User: The target is a putative phage-related protein from Bacillales, and the binder is a nanobody. Where do they meet?

Target: MDKLRDPEIRSVLIDQLITEYSNSSETLIINEMSVSQGVSRVDVAVLNGIMQGYEIKSESDKLVRLPLQVNEYNKVFERMTIVTADNYLEDVRKIIPSWWGIIKVSNKKGIASLRTVKKGRLNPSLDPLALAQLLWRDEAVDLLKKRGLEKGILSKPKREIYKRIAESIKAEELKLEVNQILKTRKGWRGQLLP

Starting nanobody: QVQLQESGGGLVQAGGSLRLSCTTSGFTEYLLYVSWFRQAPGEEREFVGAIWPYNGKTYYADSVKGRFTISRDNAKNTFYLQMNSLKTEDTAVYYCAASNKLYIGGVVVEYWGQGTQVTVSS

In silico complex, binder last:
């Protein structure tokens, strides 16, 4: 029997997320969301008032990148869940923080079957700089203008704009602003045609 | 970056058939859906149908249901719109469209093709 790979697992995960959020018309599901300015990319993100990430590790994946991914995802996601093949379950427990959720994948006649082993909790600590870096430059500038914090910074590189945000806005407040900006980001939503 | 290119448009008589192709390239492996839209002169773009590449389910507007079929090839880089029993009111520019994002409760488009003209003569 062939091993389950990312596409098979991802398909079942996304179908379950669509069902879970079917009554939440403002929920956005994103494949391959970049974080840390492209250093890492989470497999599936859900934006619905909080920012949640799902990372898939199939039997054919290697875990060598997982510690880096954990470090980067912990900076920005309020909830994280690893979706892991059964053979990696004990190995991922040693790598992920205790607040991450765990979904185990079983191969049932070539079809991925997902079972929650552990529900996650809220991230105890977010990185304000990493949160700010999720914004496009124009979005970051608009955020500073909205708060009257833009003096002397508008001609500076993005790095300085993000730094001003991170120094001026606490993570608990910034996460709400970033979530709203991302959910309404014009280029991500596309167009709903008549 | 995802790129979409339509082909296969042309002139066809009413009652005839035509197959459009949408070739996809770039970062396409994680597209959540591919869809077809059409636009007649002086009208807004109209949803025709969609396919979810990860499970193959298809959806169609009522105006084309039973006549049009969306499929993909085994290489998974090309999607087709098979149009049968064509009517003069099917005359339009047909667009391939896609997104790697799902807005619950709606079809949204992130990427558009350039369009291909279909003309159905009586």

Expert: The site spans a helical face including target I14 and I18, a strand from L28 to N31 with its flanking loops, and a C-terminal loop around W188. Every structure and binding outcome here is computed, not measured. Numbering runs sequentially along each chain, without an antibody scheme. Each variant is compared with the parent sequence, meaning the best design so far.

User: What do the binder mutations N55K and K101M do?

Expert: Predicted affinity stays about the same, so neither is kept. In CDR2, K55 rests against target D15, which N55 only grazes. In CDR3, M101 retains lysine's packing on target I30 and W188 and adds L28. A long, flexible chain may matter more than charge at 101, though the mutations could offset each other.

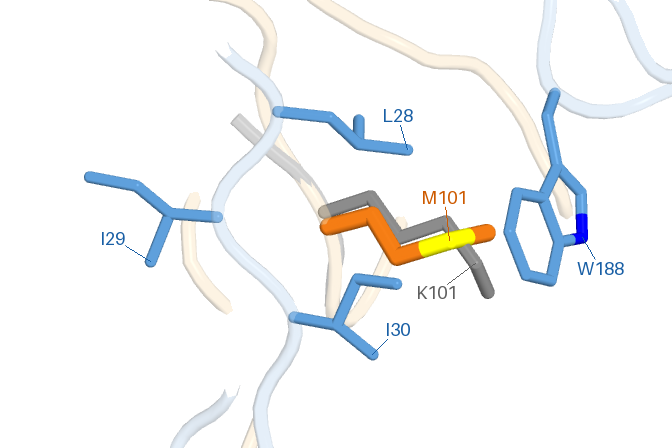
Binder K101M with target L28, I29, I30 and W188, showing the old side chain in gray, the new in orange and the target residues in blue. These views use one predicted model apiece and draw its polar contacts as dashes; only those that persist from model to model count as bonds in the text.

User: And I104L?

Expert: No real change in affinity is expected, and I104 stays. Both side chains sit against target I18, Y21 and T27, with a backbone hydrogen bond to T27. Leucine gives up target S22, while binder G105 gains a backbone bond to target S25. This largely hydrophobic patch seems to accept either shape.

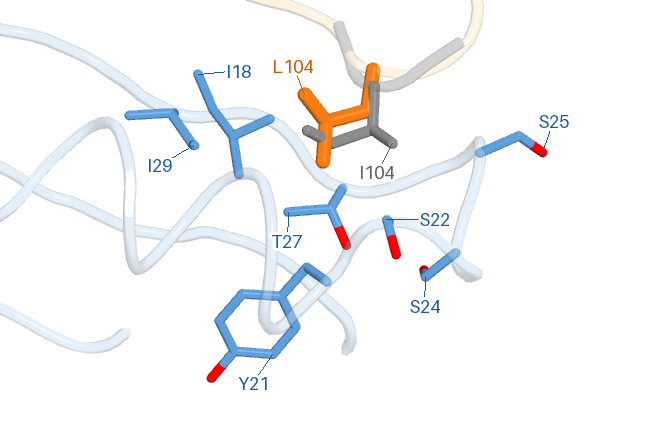
Binder I104L among target I18, Y21, S22, S25 and T27.

User: What about L32D?

Expert: This variant is predicted to bind far more weakly and is dropped. In CDR1, L32 lies against target I14 and N31, whereas aspartate finds no lasting contact. A short, charged side chain is probably a poor match for the nonpolar I14.

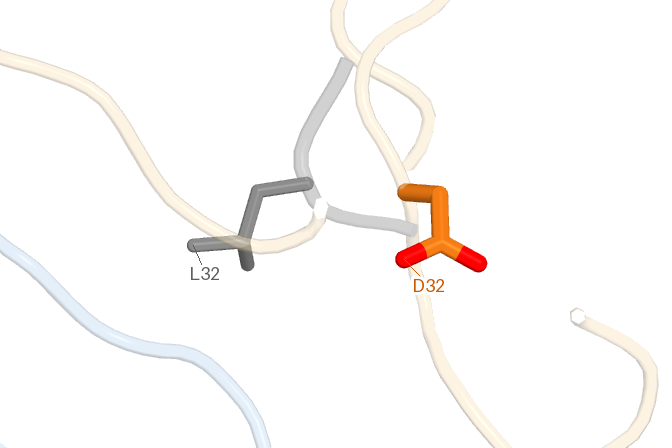
Binder L32D, with the old binder overlaid on the new pose and no target residue near enough to draw.

User: How does L32Q fare with V108W?

Expert: The pair is expected to reduce affinity, so the parent sequence stands. Q32 keeps target N31 but loses I14. W108 reaches target L28 and R189, where valine only brushes R189, and binder N55 gains a hydrogen bond to target D15. Polarity at 32 may again be costly, but its effect cannot be separated from the tryptophan's.

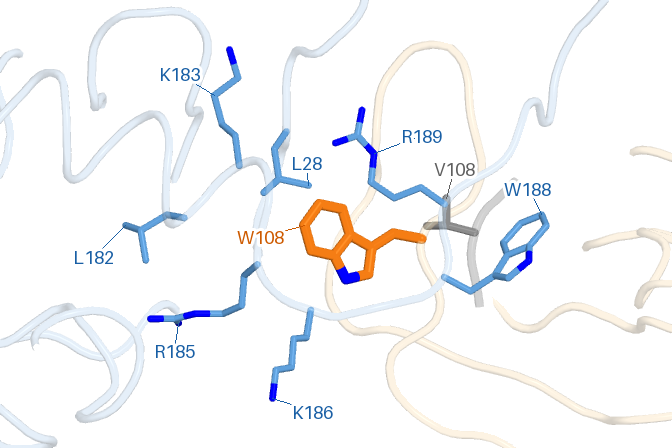
Binder V108W with target residues including L28, W188 and R189.

User: What happens with N55G and V109A?

Expert: The variant is predicted to bind more tightly and becomes the parent sequence. Both positions are peripheral: 55 trades a faint contact with target D15 for one with S11, and 109 goes from skimming target R189 and G190 to skimming G190 and Q191. These contacts do not explain the gain, and neither mutation can be credited alone.

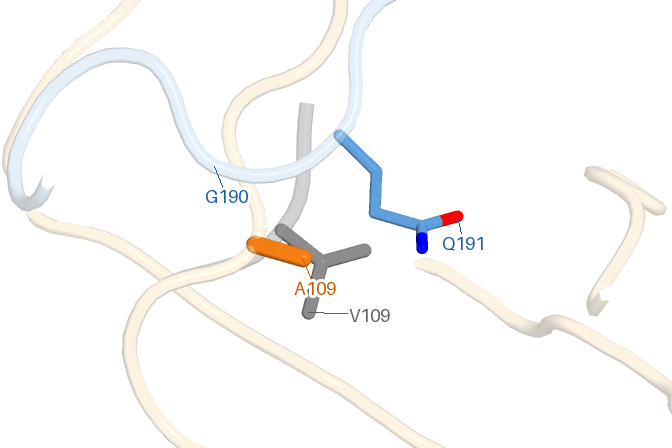
Binder V109A beside target G190 and Q191.

User: And L102M with Y103R?

Expert: Together they are expected to enhance affinity, and both carry forward. Like leucine, M102 touches target I18 and pairs its backbone with I29. In the parent sequence, Y103 lies against target L28, R189 and L192, with hydrogen bonds to R189 and the K183 backbone. R103 keeps the L28 and R189 packing, forms a salt bridge with target E26, and bonds to the backbones of E26, K183, W188 and R189.

Arginine's charge and hydrogen-bond donors plausibly help it link these target segments, though methionine may contribute too. Elsewhere, binder Y59 meets target L193, and binder G105 and V107 gain backbone bonds to target L193 and Q191, respectively. Binder L32 loses target I14.

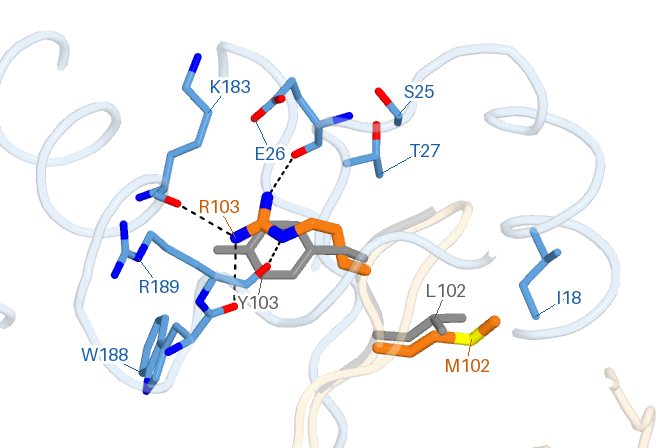
Binder L102M and Y103R with target I18, E26, K183, W188 and R189.

User: What do G106F and E110V do?

Expert: Binding is predicted to be weaker, and both are set aside. F106 presses against target G190, Q191 and L192, in a loop that glycine hardly reaches. V110, however, cannot make glutamate's hydrogen bond to target W188. Binder F47 also loses target L193, and binder R103 loses target L28 and its bond to the W188 backbone. These losses may outweigh the added packing.

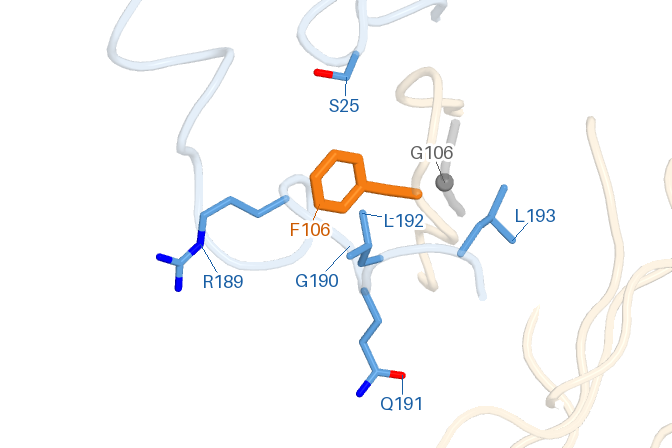
Binder G106F alongside target G190, Q191, L192 and L193.

User: What about E110Y alone?

Expert: It is expected to reduce affinity sharply, so E110 remains. Tyrosine lies against target Q191 instead of bonding to W188, and the nanobody shifts. Binder F47 and Y59 both leave target L193, and binder R103 loses its bond to the target E26 backbone. This single mutation suggests that glutamate helps position the binder against the C-terminal loop.

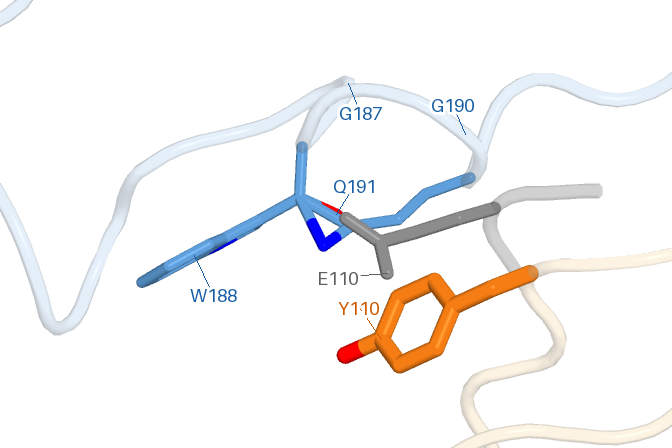
Binder E110Y with target G187, W188, G190 and Q191.

User: How about M102L with E110H?

Expert: This combination is predicted to bind more weakly and is not retained. Leucine makes the same contacts as methionine. H110 replaces the hydrogen bond to target W188 with one to the G187 backbone, and rests on both residues. Binder R103 loses bonds to the backbones of target E26, K183 and W188, and sits near the like-charged target R189. The contacts point toward position 110, without isolating it.

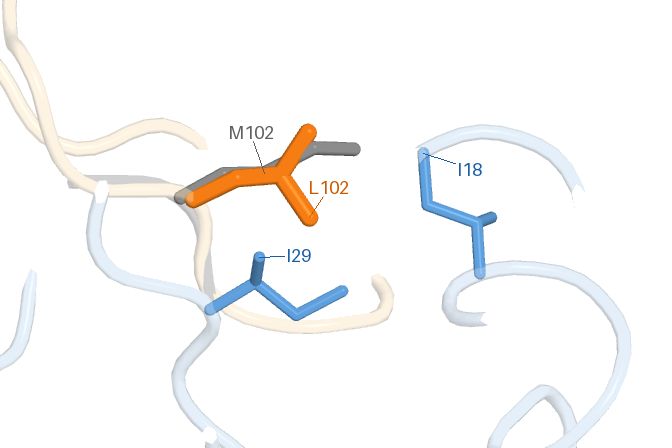
Binder M102L next to target I18 and I29.

User: And N100F with E110K?

Expert: The pair is expected to reduce affinity greatly, leaving the parent sequence in place. F100 preserves backbone pairing with target N31 but lacks asparagine's additional hydrogen bond to that backbone. K110 loses the bond to target W188 and only grazes Q191. Binder R103 also loses its hold on target W188 and R189. Disturbing the strand and the loop together may explain the large drop.

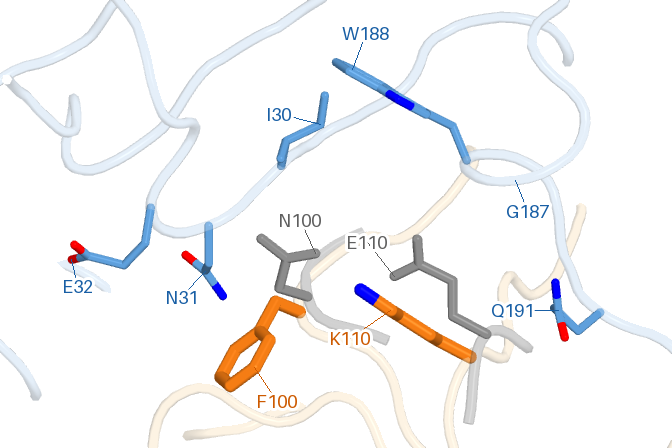
Binder N100F and E110K with target residues including N31, W188 and Q191.

User: What comes of N100Y and G105R?

Expert: With these, the nanobody is predicted to bind more weakly, so neither stays. Tyrosine likewise keeps only the backbone pairing with target N31, suggesting that a small amide suits this spot better than a ring. R105 touches target S25 but gives up glycine's backbone bond to L193, and binder R103 lets go of target R189. Either mutation could be responsible.

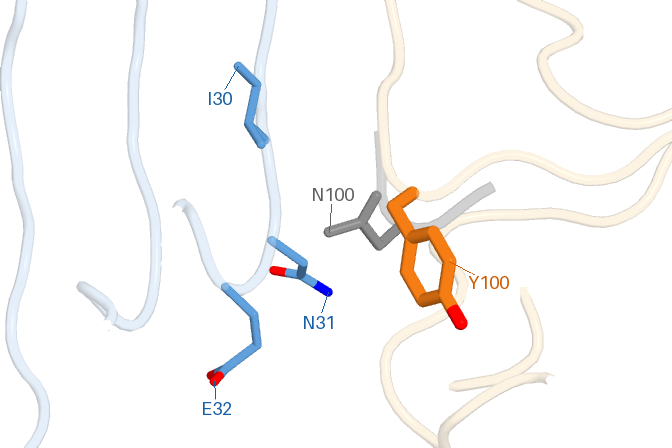
Binder N100Y beside target I30, N31 and E32.

User: What does K101R do?

Expert: It is expected to reduce affinity, and lysine is retained. K101 lies against target I30 and W188, while arginine contacts L28 and I30 and leaves W188. Binder R103 also loses its packing on target L28 and its bonds to the E26 and W188 backbones. Since the charge is unchanged, shape is the likelier cause. That fits the earlier methionine variant, which keeps both the W188 contact and its predicted affinity.

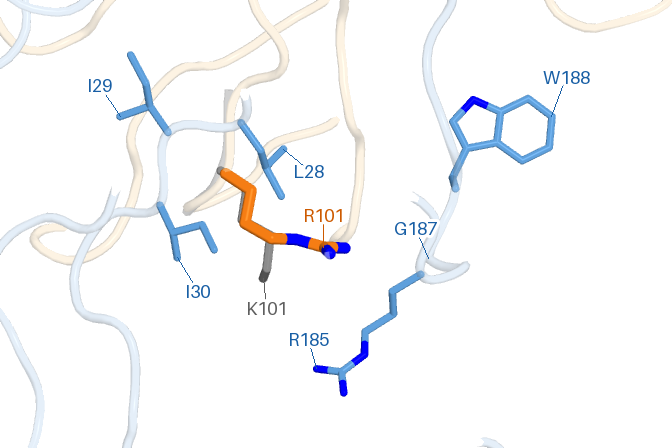
Binder K101R with target residues including L28, I30 and W188.

User: And Y30V with Y54R?

Expert: Weaker binding is predicted, so the parent sequence is unchanged. V30 trades tyrosine's packing on target E32 for a backbone hydrogen bond to N31. R54 stays against target S11 and forms a salt bridge with D15, but loses the P7 contact and the hydrogen bond to S11. Binder R103 loses target R189 as well. The new salt bridge apparently does not compensate.

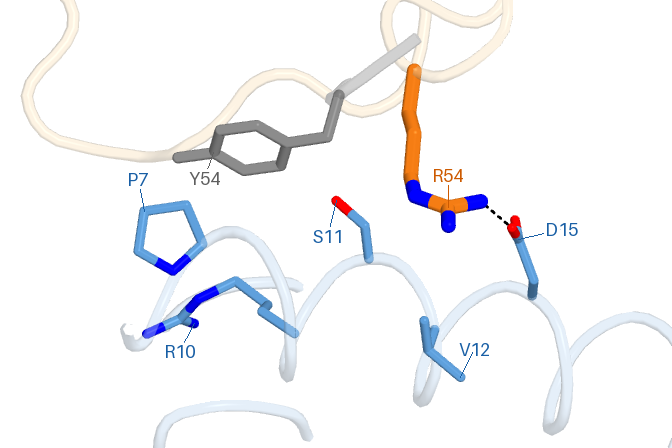
Binder Y54R near target P7, R10, S11 and D15.

User: What about E29H?

Expert: This variant is predicted to bind more tightly and becomes the parent sequence. Neither side chain has a stable target contact, so the effect appears indirect. Binder F27, Y30 and M102 gain packing on target E32, P7 and I29, respectively. Removing a negative charge might help CDR1 settle near the acidic target E32, but the contacts do not establish that.

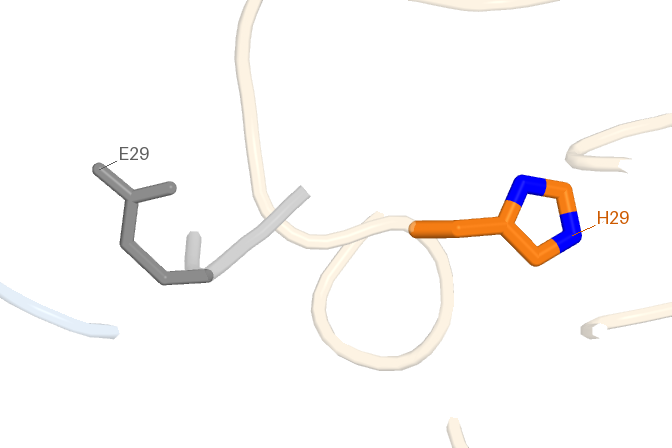
Binder E29H, with the old binder superimposed on the new pose and no target residue close enough to show.

User: How do K101G and E110R fare?

Expert: They are expected to reduce affinity, and neither is adopted. Glycine has no side chain to replace lysine's packing on target I30 and W188. R110 lies against target G187 and W188 without glutamate's hydrogen bond, and binder R103 loses its bond to the target R189 backbone. Both mutations alter the contacts around W188, so both may contribute.

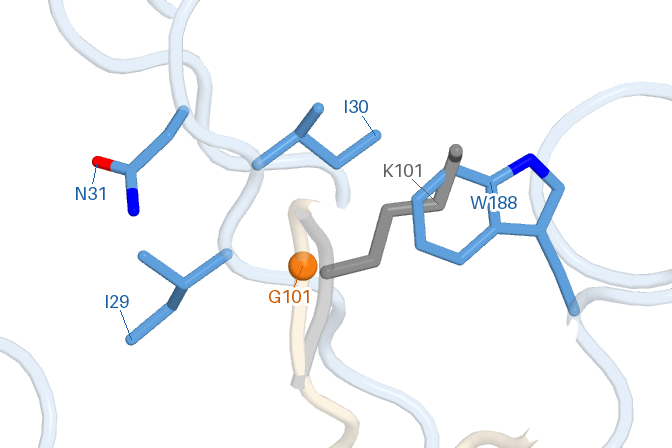
Binder K101G with target I29, I30, N31 and W188.

User: Which design is best overall?

Expert: The variant carrying E29H, N55G, L102M, Y103R and V109A. It is predicted to bind far more tightly than the starting nanobody, with a confidently modelled interface.

Its sequence: QVQLQESGGGLVQAGGSLRLSCTTSGFTHYLLYVSWFRQAPGEEREFVGAIWPYGGKTYYADSVKGRFTISRDNAKNTFYLQMNSLKTEDTAVYYCAASNKMRIGGVVAEYWGQGTQVTVSS

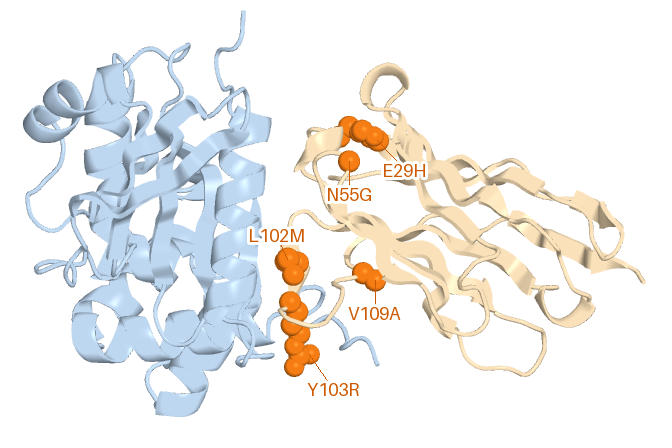
The whole complex, with the target pale blue, the binder pale orange and side chains that differ from the start as orange spheres.

User: What does this target want from a binder?

Expert: The predictions favor a CDR3 that pairs its backbone with two target segments: binder 100, 102 and 104 with target N31, I29 and T27, and binder 105 and 107 with target L193 and Q191. The preferred side chains are asparagine at 100 for its extra hydrogen bond, a long, slender chain at 101 against target I30 and W188, and isoleucine or leucine at 104 against target I18 and Y21. Binder M102 and R103 are favored as a pair, and binder E110 supplies a hydrogen bond to target W188.

Around this core, binder Y30 and Y54 cover the helical face, while F47 and Y59 meet target L193. Histidine is preferred to glutamate at binder 29, and small residues at 55 and 109 are favored together. Leucine is the safer choice at binder 32, although it has no steady contact in the best design.

The predictions argue against polar replacements at 32, aromatic rings at 100, and arginine or glycine at 101, with some of that evidence coming from paired mutations. They most consistently favor keeping E110, since every variant replacing it is predicted to bind more weakly.